# Sequential swaps in an antibody Fv against Plasmodium L-dopachrome isomerase

Target, L-dopachrome isomerase from Plasmodium: MPCCEVITNVNLPDDNVQSTLSQIENAISDVMGKPLGYIMSNYDYQKNLRFGGSNEAYCFVRITSIGGINRSNNSALADQITKLLVSNLNVKSRRIYVEFRDCSAQNFAFSGSLFG

Starting design, an antibody Fv with a heavy chain (HC) and a light chain (LC), each numbered sequentially from its first residue: VH: EVQLQESGPSLVKPSQTLSLTCSVTGDSITSGFYSWIRKFPGNKLEYMGYIDDFGITYYHPSLKSRISITRDTSKNQYYLQLNSVTTEDTATYYCASSNKGVWGAGTTVTVSS VL: DIVLTQSPATLSVTPGDSVSLSCRASQSIYTNLHWYQQKSHESPRLLIKYANMRASGIPSRFSGSGSGTDFTLSINSVETEDFGMYFCQQSQQMPYTFGGGTKLEIK

The two are predicted to dock like this:
Amino acid sequence: MPCCEVITNVNLPDDNVQSTLSQIENAISDVMGKPLGYIMSNYDYQKNLRFGGSNEAYCFVRITSIGGINRSNNSALADQITKLLVSNLNVKSRRIYVEFRDCSAQNFAFSGSLFG
Amino acid sequence: EVQLQESGPSLVKPSQTLSLTCSVTGDSITSGFYSWIRKFPGNKLEYMGYIDDFGITYYHPSLKSRISITRDTSKNQYYLQLNSVTTEDTATYYCASSNKGVWGAGTTVTVSS
Amino acid sequence: DIVLTQSPATLSVTPGDSVSLSCRASQSIYTNLHWYQQKSHESPRLLIKYANMRASGIPSRFSGSGSGTDFTLSINSVETEDFGMYFCQQSQQMPYTFGGGTKLEIK
């Protein structure tokens, strides 16, 4: 049940945010084999962010999922998501972090019930 | 590469249950979501439903009362059951890995007395 | 359900011609539109995913464009192996839906 958070100091028009999140959701669905209806994503614009001593454009992406987190999938997603963010946000690839978190079913709830 | 193969009867009588098997090779059915799709005479396609990596299913609303998708992970197979069939269920049935866009060759099922 | 309308229903061409096939969605599907080719007695073959991304092994003469509601599959210099059915599919929401298809046939 993937959740993707995009934290960035790049402010985009709402339509561009929706398009970017849709493309990220598609990449997650394609690589991790999760239906789109399972995927939650958000775009968290924060104007006061720093990386490497600079406030230039930057992205931190966190992907949490029950299953589908492994070296092969993570590598493919990191590549695809980085390319999307470079293209859509004009952020340099060396200013993008992507973190993957594998979550056990007992630590993830939906509709008030645990998955495990 | 993932490959899918449908199997089952080619002829089913009205009011009976249509049962099909999809055998998957080259990938685990627990690493993606797997679907049933049918093509009617006249080339209209209908997405019937899927089973996900946890075994949770989605069914097309028009089929919800009659459809069941199940799996056997030890055999790497998943199954379609469609109850109470009519001649309108005559179609070519495909199994597919929806996230990879890979389909089986299809199996034609005729519903006729 | 999201309705996909493909046009034309049939397209007759001579090998070497360049063609465009249309798929129109009843509501915005962003770039969640995929193109398949299906020849008689074969599995559908994924050509283009997410409106403009060529699938692995697909010749460069195939390309896709569009977003929102209007999408195009282009084939530059049609080859004899390209004749067959082409259909679009949306993955924006369940149920996935398909266009009615365009038959590409030899003139």

Every structure and every binding outcome described here is computed; none has been measured in a laboratory.

## Round 1: HC Y50R

HC Y50 lies in CDR-H2, where its aromatic ring rests against the target's P35. The swap puts arginine there, exchanging a ring with one hydroxyl for a long, flexible, positively charged chain.

Predicted affinity falls sharply, and the starting design remains the running best. The model offers no trustworthy placement for the variant, so no new contacts can be read for R50. A likely reason is that a charged chain is a poor replacement for an aromatic ring against a nonpolar proline.

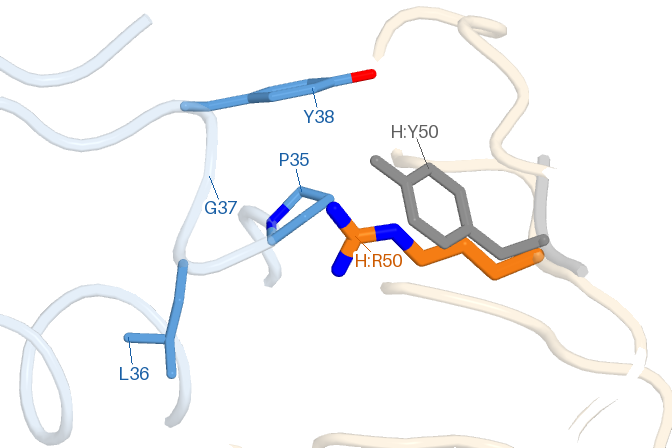
Close-up of HC Y50R, with the variant laid onto the earlier design's pose: the old side chain is gray, the new one orange, and the target's P35, L36, G37 and Y38 blue. The close-ups each come from a single predicted structure, whose polar contacts are dashed; only those that persist from model to model count as bonds in the text.

## Round 2: LC T31Y

LC T31 is a small polar residue in CDR-L1. It sits near the target's Q23 and N26 but makes only slight contact with them. Tyrosine at this position is much larger and brings an aromatic ring, while keeping a hydroxyl.

The swap is predicted to weaken binding, and it is not carried forward. The loss is plain rather than drastic. The variant's pose is too uncertain to show what Y31 touches. One possibility is that the added bulk is hard to fit between this loop and the target's helix, though the contacts cannot confirm it.

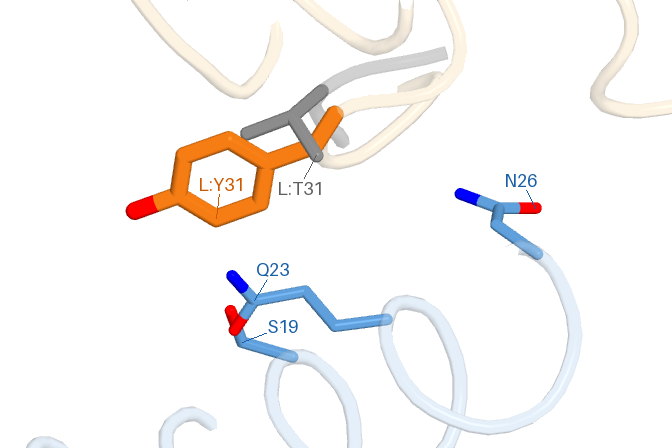
Close-up of LC T31Y, with the target's S19, Q23 and N26.

## Round 3: HC Y50F

This round returns to HC position 50, where the running best still has tyrosine against the target's P35. Phenylalanine keeps the aromatic ring and removes only the hydroxyl, which makes this a much gentler change than arginine.

Even so, predicted affinity decreases by a large margin, and Y50 stays. The interface of the variant is not modelled with confidence, so F50 has no contacts to report. The result suggests that the ring alone is not enough and that the polar hydroxyl matters too. The contacts listed for Y50 show only packing, so they do not reveal what the hydroxyl does.

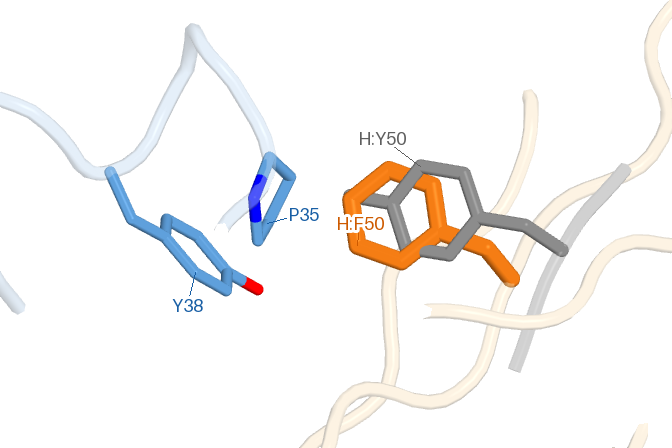
Close-up of HC Y50F, with the target's P35 and Y38.

## Round 4: HC S31G

HC S31 is in CDR-H1, close to the target's M32 and G33 but with little real contact. Glycine removes its short hydroxyl-bearing side chain and leaves a backbone that can bend more freely.

The swap is predicted to weaken binding severely, so the running best is unchanged. No reliable arrangement of the variant emerges, and new contacts cannot be described. Since S31 touches the target so lightly, lost contact is a weak explanation. Added flexibility in the loop is a more plausible one, but it remains an inference.

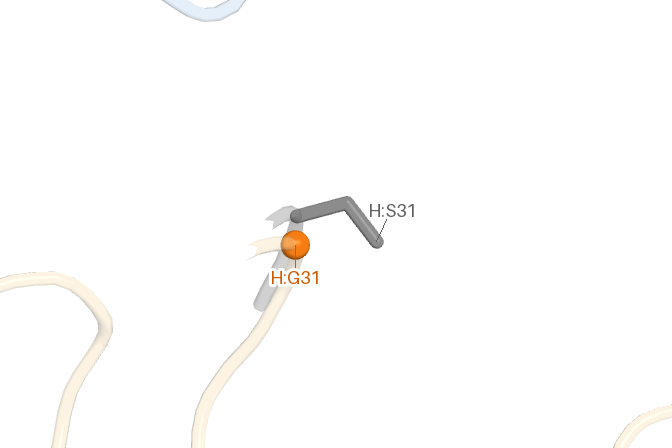
Close-up of HC S31G, with no target residue close enough to be drawn.

## Round 5: HC G32S

Next to S31 in CDR-H1 is HC G32, which comes close to the target's G33 without packing firmly on it. Serine adds a small polar side chain where there was none.

Predicted affinity drops steeply, and G32 is retained. As the variant lacks a dependable pose, there is no telling where S32 points. Size is the simplest candidate: even a small side chain may be too much at a spot where two glycines lie close together.

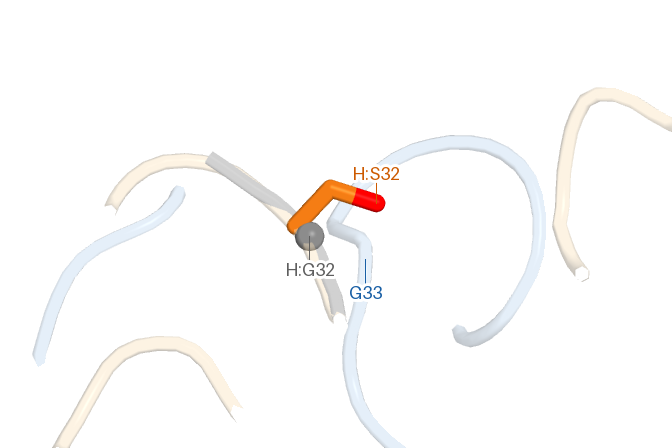
Close-up of HC G32S, with the target's G33.

## Round 6: LC Y30N

LC Y30 belongs to CDR-L1 and sits beside the target's Q18 and S22, with only light contact in the running best. Asparagine is smaller and polar, and it has no aromatic ring.

Here too the computed effect is a large loss of affinity, and the swap is dropped. The model does not settle on a binding arrangement, which leaves N30 without readable contacts. The probable cost is the broad surface of the tyrosine ring, which a short amide side chain cannot supply.

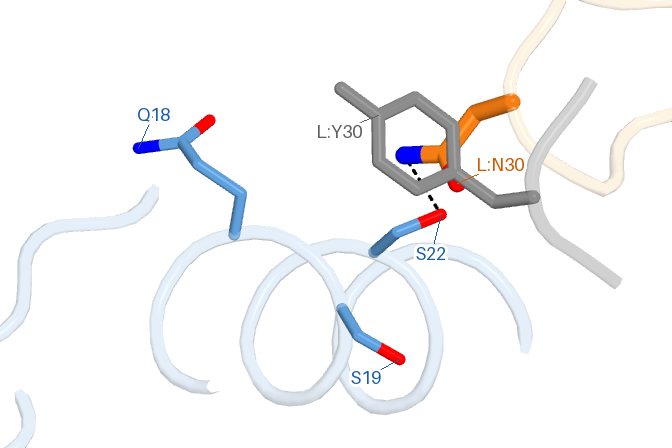
Close-up of LC Y30N, with the target's Q18, S19 and S22.

## Round 7: LC N32T

LC N32, also in CDR-L1, hydrogen-bonds to the target's S22 and N26. Threonine is a little more compact, with a hydroxyl and a methyl group in place of the amide.

Predicted affinity rises, and the design with LC T32 becomes the running best. T32 keeps a hydrogen bond to N26 and also packs on that residue, but the bond to S22 is gone. Elsewhere, HC N99 no longer shows its hydrogen bond to the backbone of the target's D30. On paper the contacts shrink, so they do not explain the gain. Threonine's mix of polar and nonpolar groups may simply suit N26 well.

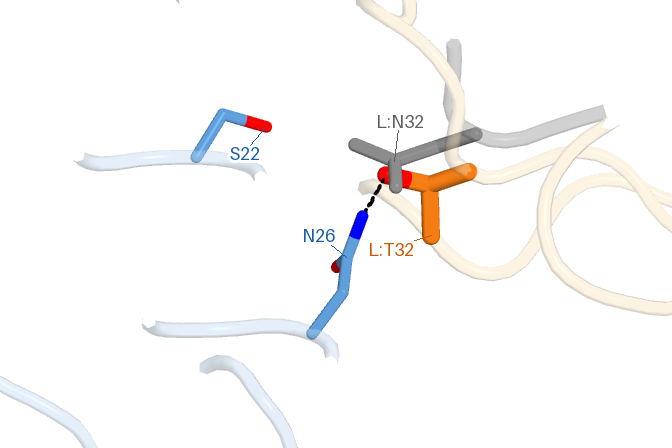
Close-up of LC N32T, with the target's S22 and N26.

## Round 8: HC D53S

HC D53 is a CDR-H2 residue that packs on the target's K34 and forms a salt bridge with it. Serine is smaller and still polar, but it carries no charge.

The swap is predicted to weaken binding greatly, and D53 stays in the running best. No confident picture of S53 at the interface is available. The likely reason is electrostatic: serine cannot form a salt bridge, so the positive charge of K34 loses its partner.

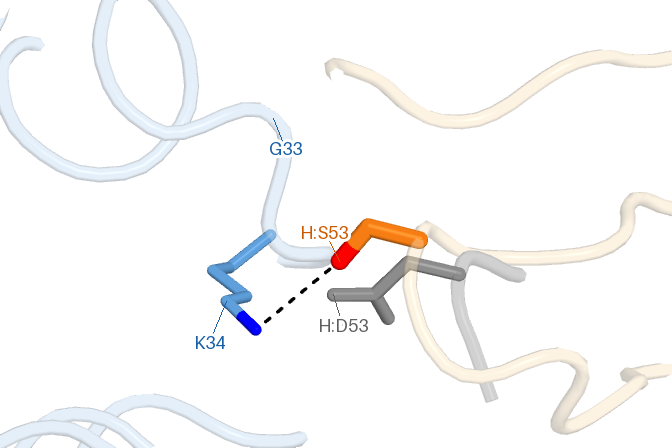
Close-up of HC D53S, with the target's G33 and K34.

## Round 9: HC Y50R

The arginine swap from round 1 is tried again, this time with LC T32 in the background. HC Y50 still packs on the target's P35.

Its predicted affinity is again far below that of the running best, which keeps Y50. As before, R50 cannot be placed with any certainty. The change in LC does not make arginine acceptable here, in keeping with the idea that this spot suits tyrosine's ring and hydroxyl better than a long charged chain.

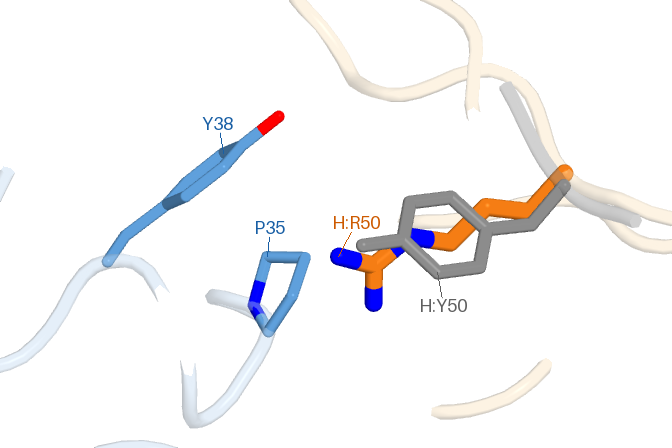
Close-up of HC Y50R on the newer background, with the variant laid onto the earlier design's pose and the target's P35 and Y38 shown.

## Round 10: HC F54D

HC F54, at the tip of CDR-H2, packs on the target's M1 and I66, two nonpolar side chains. Aspartate replaces its large ring with a short, negatively charged group.

A steep fall in predicted affinity follows, and F54 is kept. The pose of the variant is unreliable, so any contacts of D54 are unknown. The chemistry offers a reasonable explanation: a charged side chain gains little from M1 and I66 and would pay a price for being buried against them.

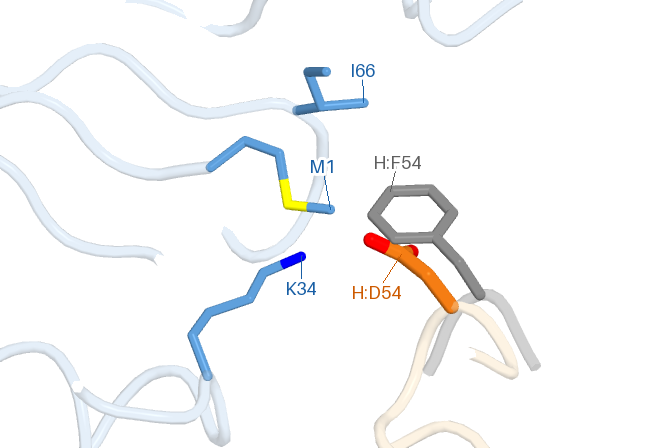
Close-up of HC F54D, with the variant laid onto the earlier design's pose and the target's M1, K34 and I66 shown.

## Round 11: HC F54L

The same HC position is now given leucine. F54 packs on the target's M1 and I66, and leucine stays nonpolar while being smaller and not aromatic.

Predicted affinity increases, and L54 joins LC T32 in the new running best. L54 still packs on M1 and I66. Around it, HC D52 now packs on the target's P35 and HC I56 on F115, while the hydrogen bond from D52 to the target's Y38 disappears. The smaller side chain may let the loop settle closer to its nonpolar surroundings.

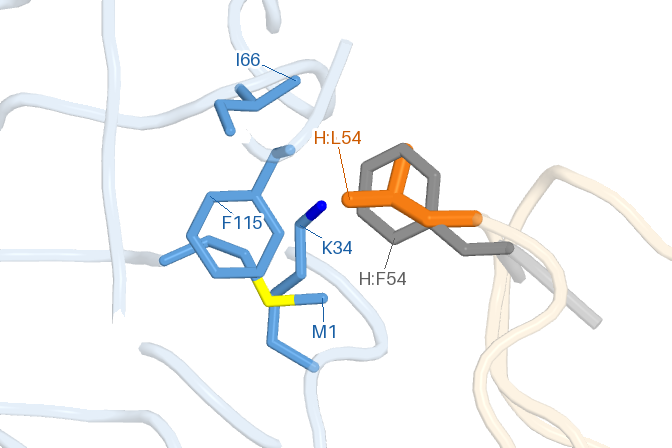
Close-up of HC F54L, with the target's M1, K34, I66 and F115.

## Round 12: HC F33Y with LC Q92R and LC Q93Y

Three swaps arrive together. HC F33, in CDR-H1, packs on the target's G33, K34 and P35, and tyrosine adds a hydroxyl to its ring. In CDR-L3, LC Q92 lies loosely near the target's S22 and L36, and arginine gives it length and a positive charge. Its neighbor LC Q93 has no steady contact with the target, and tyrosine makes it aromatic.

The combination is predicted to strengthen binding, and all three swaps are carried forward. HC Y33 packs on the same three residues as before, and LC Y93 still has no lasting contact. The visible change is at LC R92, which forms a salt bridge with the target's E25, hydrogen-bonds to N26 and to the backbone of S22, and packs on S22. Pairing opposite charges is a plausible source of the gain, but the swaps were not tested apart, so none can be credited alone.

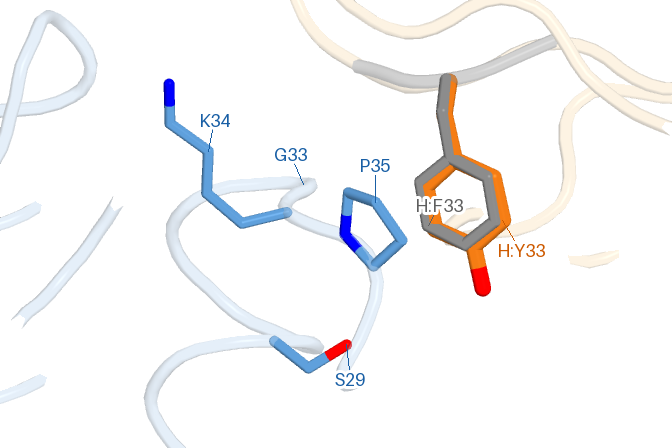
Close-up of HC F33Y, one of the three swaps in this round, with the target's S29, G33, K34 and P35.

## Round 13: HC D53E

HC D53 still packs on the target's K34 and holds its salt bridge. Glutamate has the same negative charge on a side chain one carbon longer.

Predicted affinity decreases, though less drastically than with serine at this position, and D53 remains. E53 both packs on K34 and keeps the salt bridge, but the neighboring HC D52 no longer packs on the target's P35. Charge therefore seems necessary but not sufficient, and the extra length may disturb the loop around it.

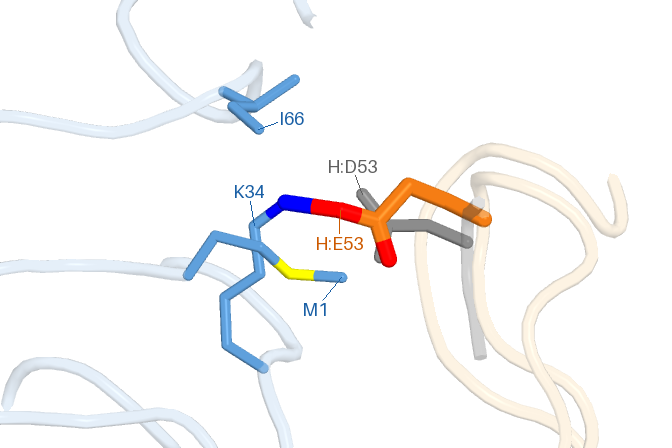
Close-up of HC D53E, with the target's M1, K34 and I66.

## Round 14: LC A55E

LC A55 is in CDR-L2 and has no steady contact with the target. Glutamate is larger and negatively charged.

Predicted affinity is essentially unchanged, and the running best keeps A55. E55 makes no steady contact either, which fits a position too far from the target to have much influence.

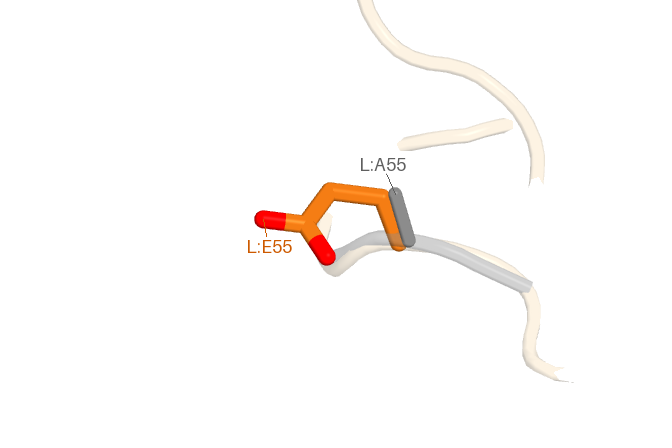
Close-up of LC A55E, with no target residue close enough to be drawn.

## Round 15: LC Y96S

LC Y96, in CDR-L3, sits near the target's P35 and L36 but touches them only lightly. Serine is far smaller, polar and not aromatic.

The swap is predicted to strengthen binding, and S96 enters the running best. S96 has no steady contact with the target, so direct contacts do not account for the improvement. Removing a bulky ring that was poorly used may ease the fit nearby, but this is only a guess.

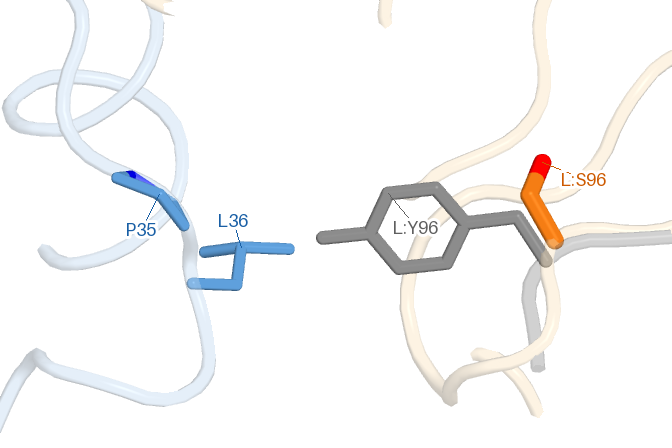
Close-up of LC Y96S, with the target's P35 and L36.

## The final design

The design that leaves round 15 is the best overall, and its predicted affinity is far above that of the starting design. It combines LC N32T, HC F54L, HC F33Y, LC Q92R, LC Q93Y and LC Y96S. Its interface is modelled with confidence, and the hydrogen bond from HC N99 to the backbone of the target's D30 is present again.

Final design: VH: EVQLQESGPSLVKPSQTLSLTCSVTGDSITSGYYSWIRKFPGNKLEYMGYIDDLGITYYHPSLKSRISITRDTSKNQYYLQLNSVTTEDTATYYCASSNKGVWGAGTTVTVSS VL: DIVLTQSPATLSVTPGDSVSLSCRASQSIYTTLHWYQQKSHESPRLLIKYANMRASGIPSRFSGSGSGTDFTLSINSVETEDFGMYFCQQSRYMPSTFGGGTKLEIK

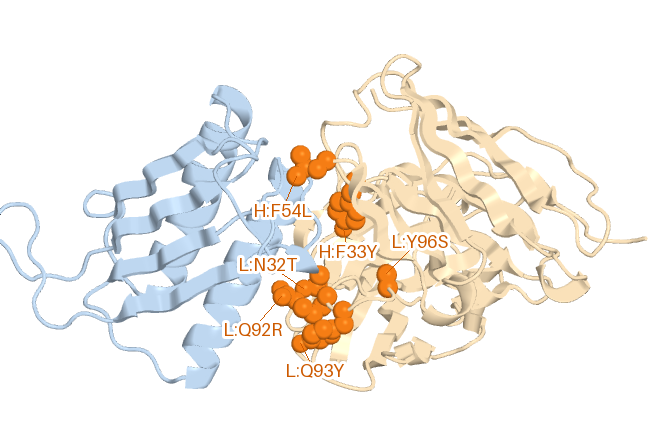
The whole final complex, with the target in pale blue, the binder in pale orange, and the side chains that differ from the start as orange spheres.

## What this target wants from a binder

The predictions favor an HC that covers the target's loop around G33, K34 and P35. At HC position 50 they favor tyrosine, packed on P35: both arginine and phenylalanine are predicted to cost a great deal, so neither a charge nor a bare ring will do. At HC 53 they favor aspartate, paired with K34. Serine loses the charge and fares much worse, while glutamate keeps it and still falls short, so length counts as well.

HC 54 calls for a nonpolar side chain against M1 and I66. Leucine is preferred to phenylalanine, and aspartate is strongly disfavored. In CDR-H1, S31 and G32 are best left alone, even though they touch the target only lightly.

On the LC side, the predictions favor tyrosine at position 30, near Q18, S19 and S22, and threonine rather than tyrosine at 31, near N26. At 32, threonine is preferred to asparagine. Arginine at 92 looks attractive because it can pair with E25, and tyrosine at HC 33 keeps its packing on the K34 loop, but their separate contributions, like that of LC Y93, remain unknown. Serine is favored over tyrosine at LC 96, for reasons the contacts do not show, and LC 55 appears to matter little.

Some contacts in the final model were never varied: HC N99 with the backbone of D30, LC K49 in a salt bridge with D30, and LC Y50 packed on N26 and D30. They are sensible to keep, but their importance is untested even in prediction.

Overall, the predictions favor matching charges at K34 and E25, nonpolar packing at M1 and I66, and a tyrosine on P35. They warn against placing a charge on the nonpolar patches, and against assuming that a residue with few contacts can be changed freely.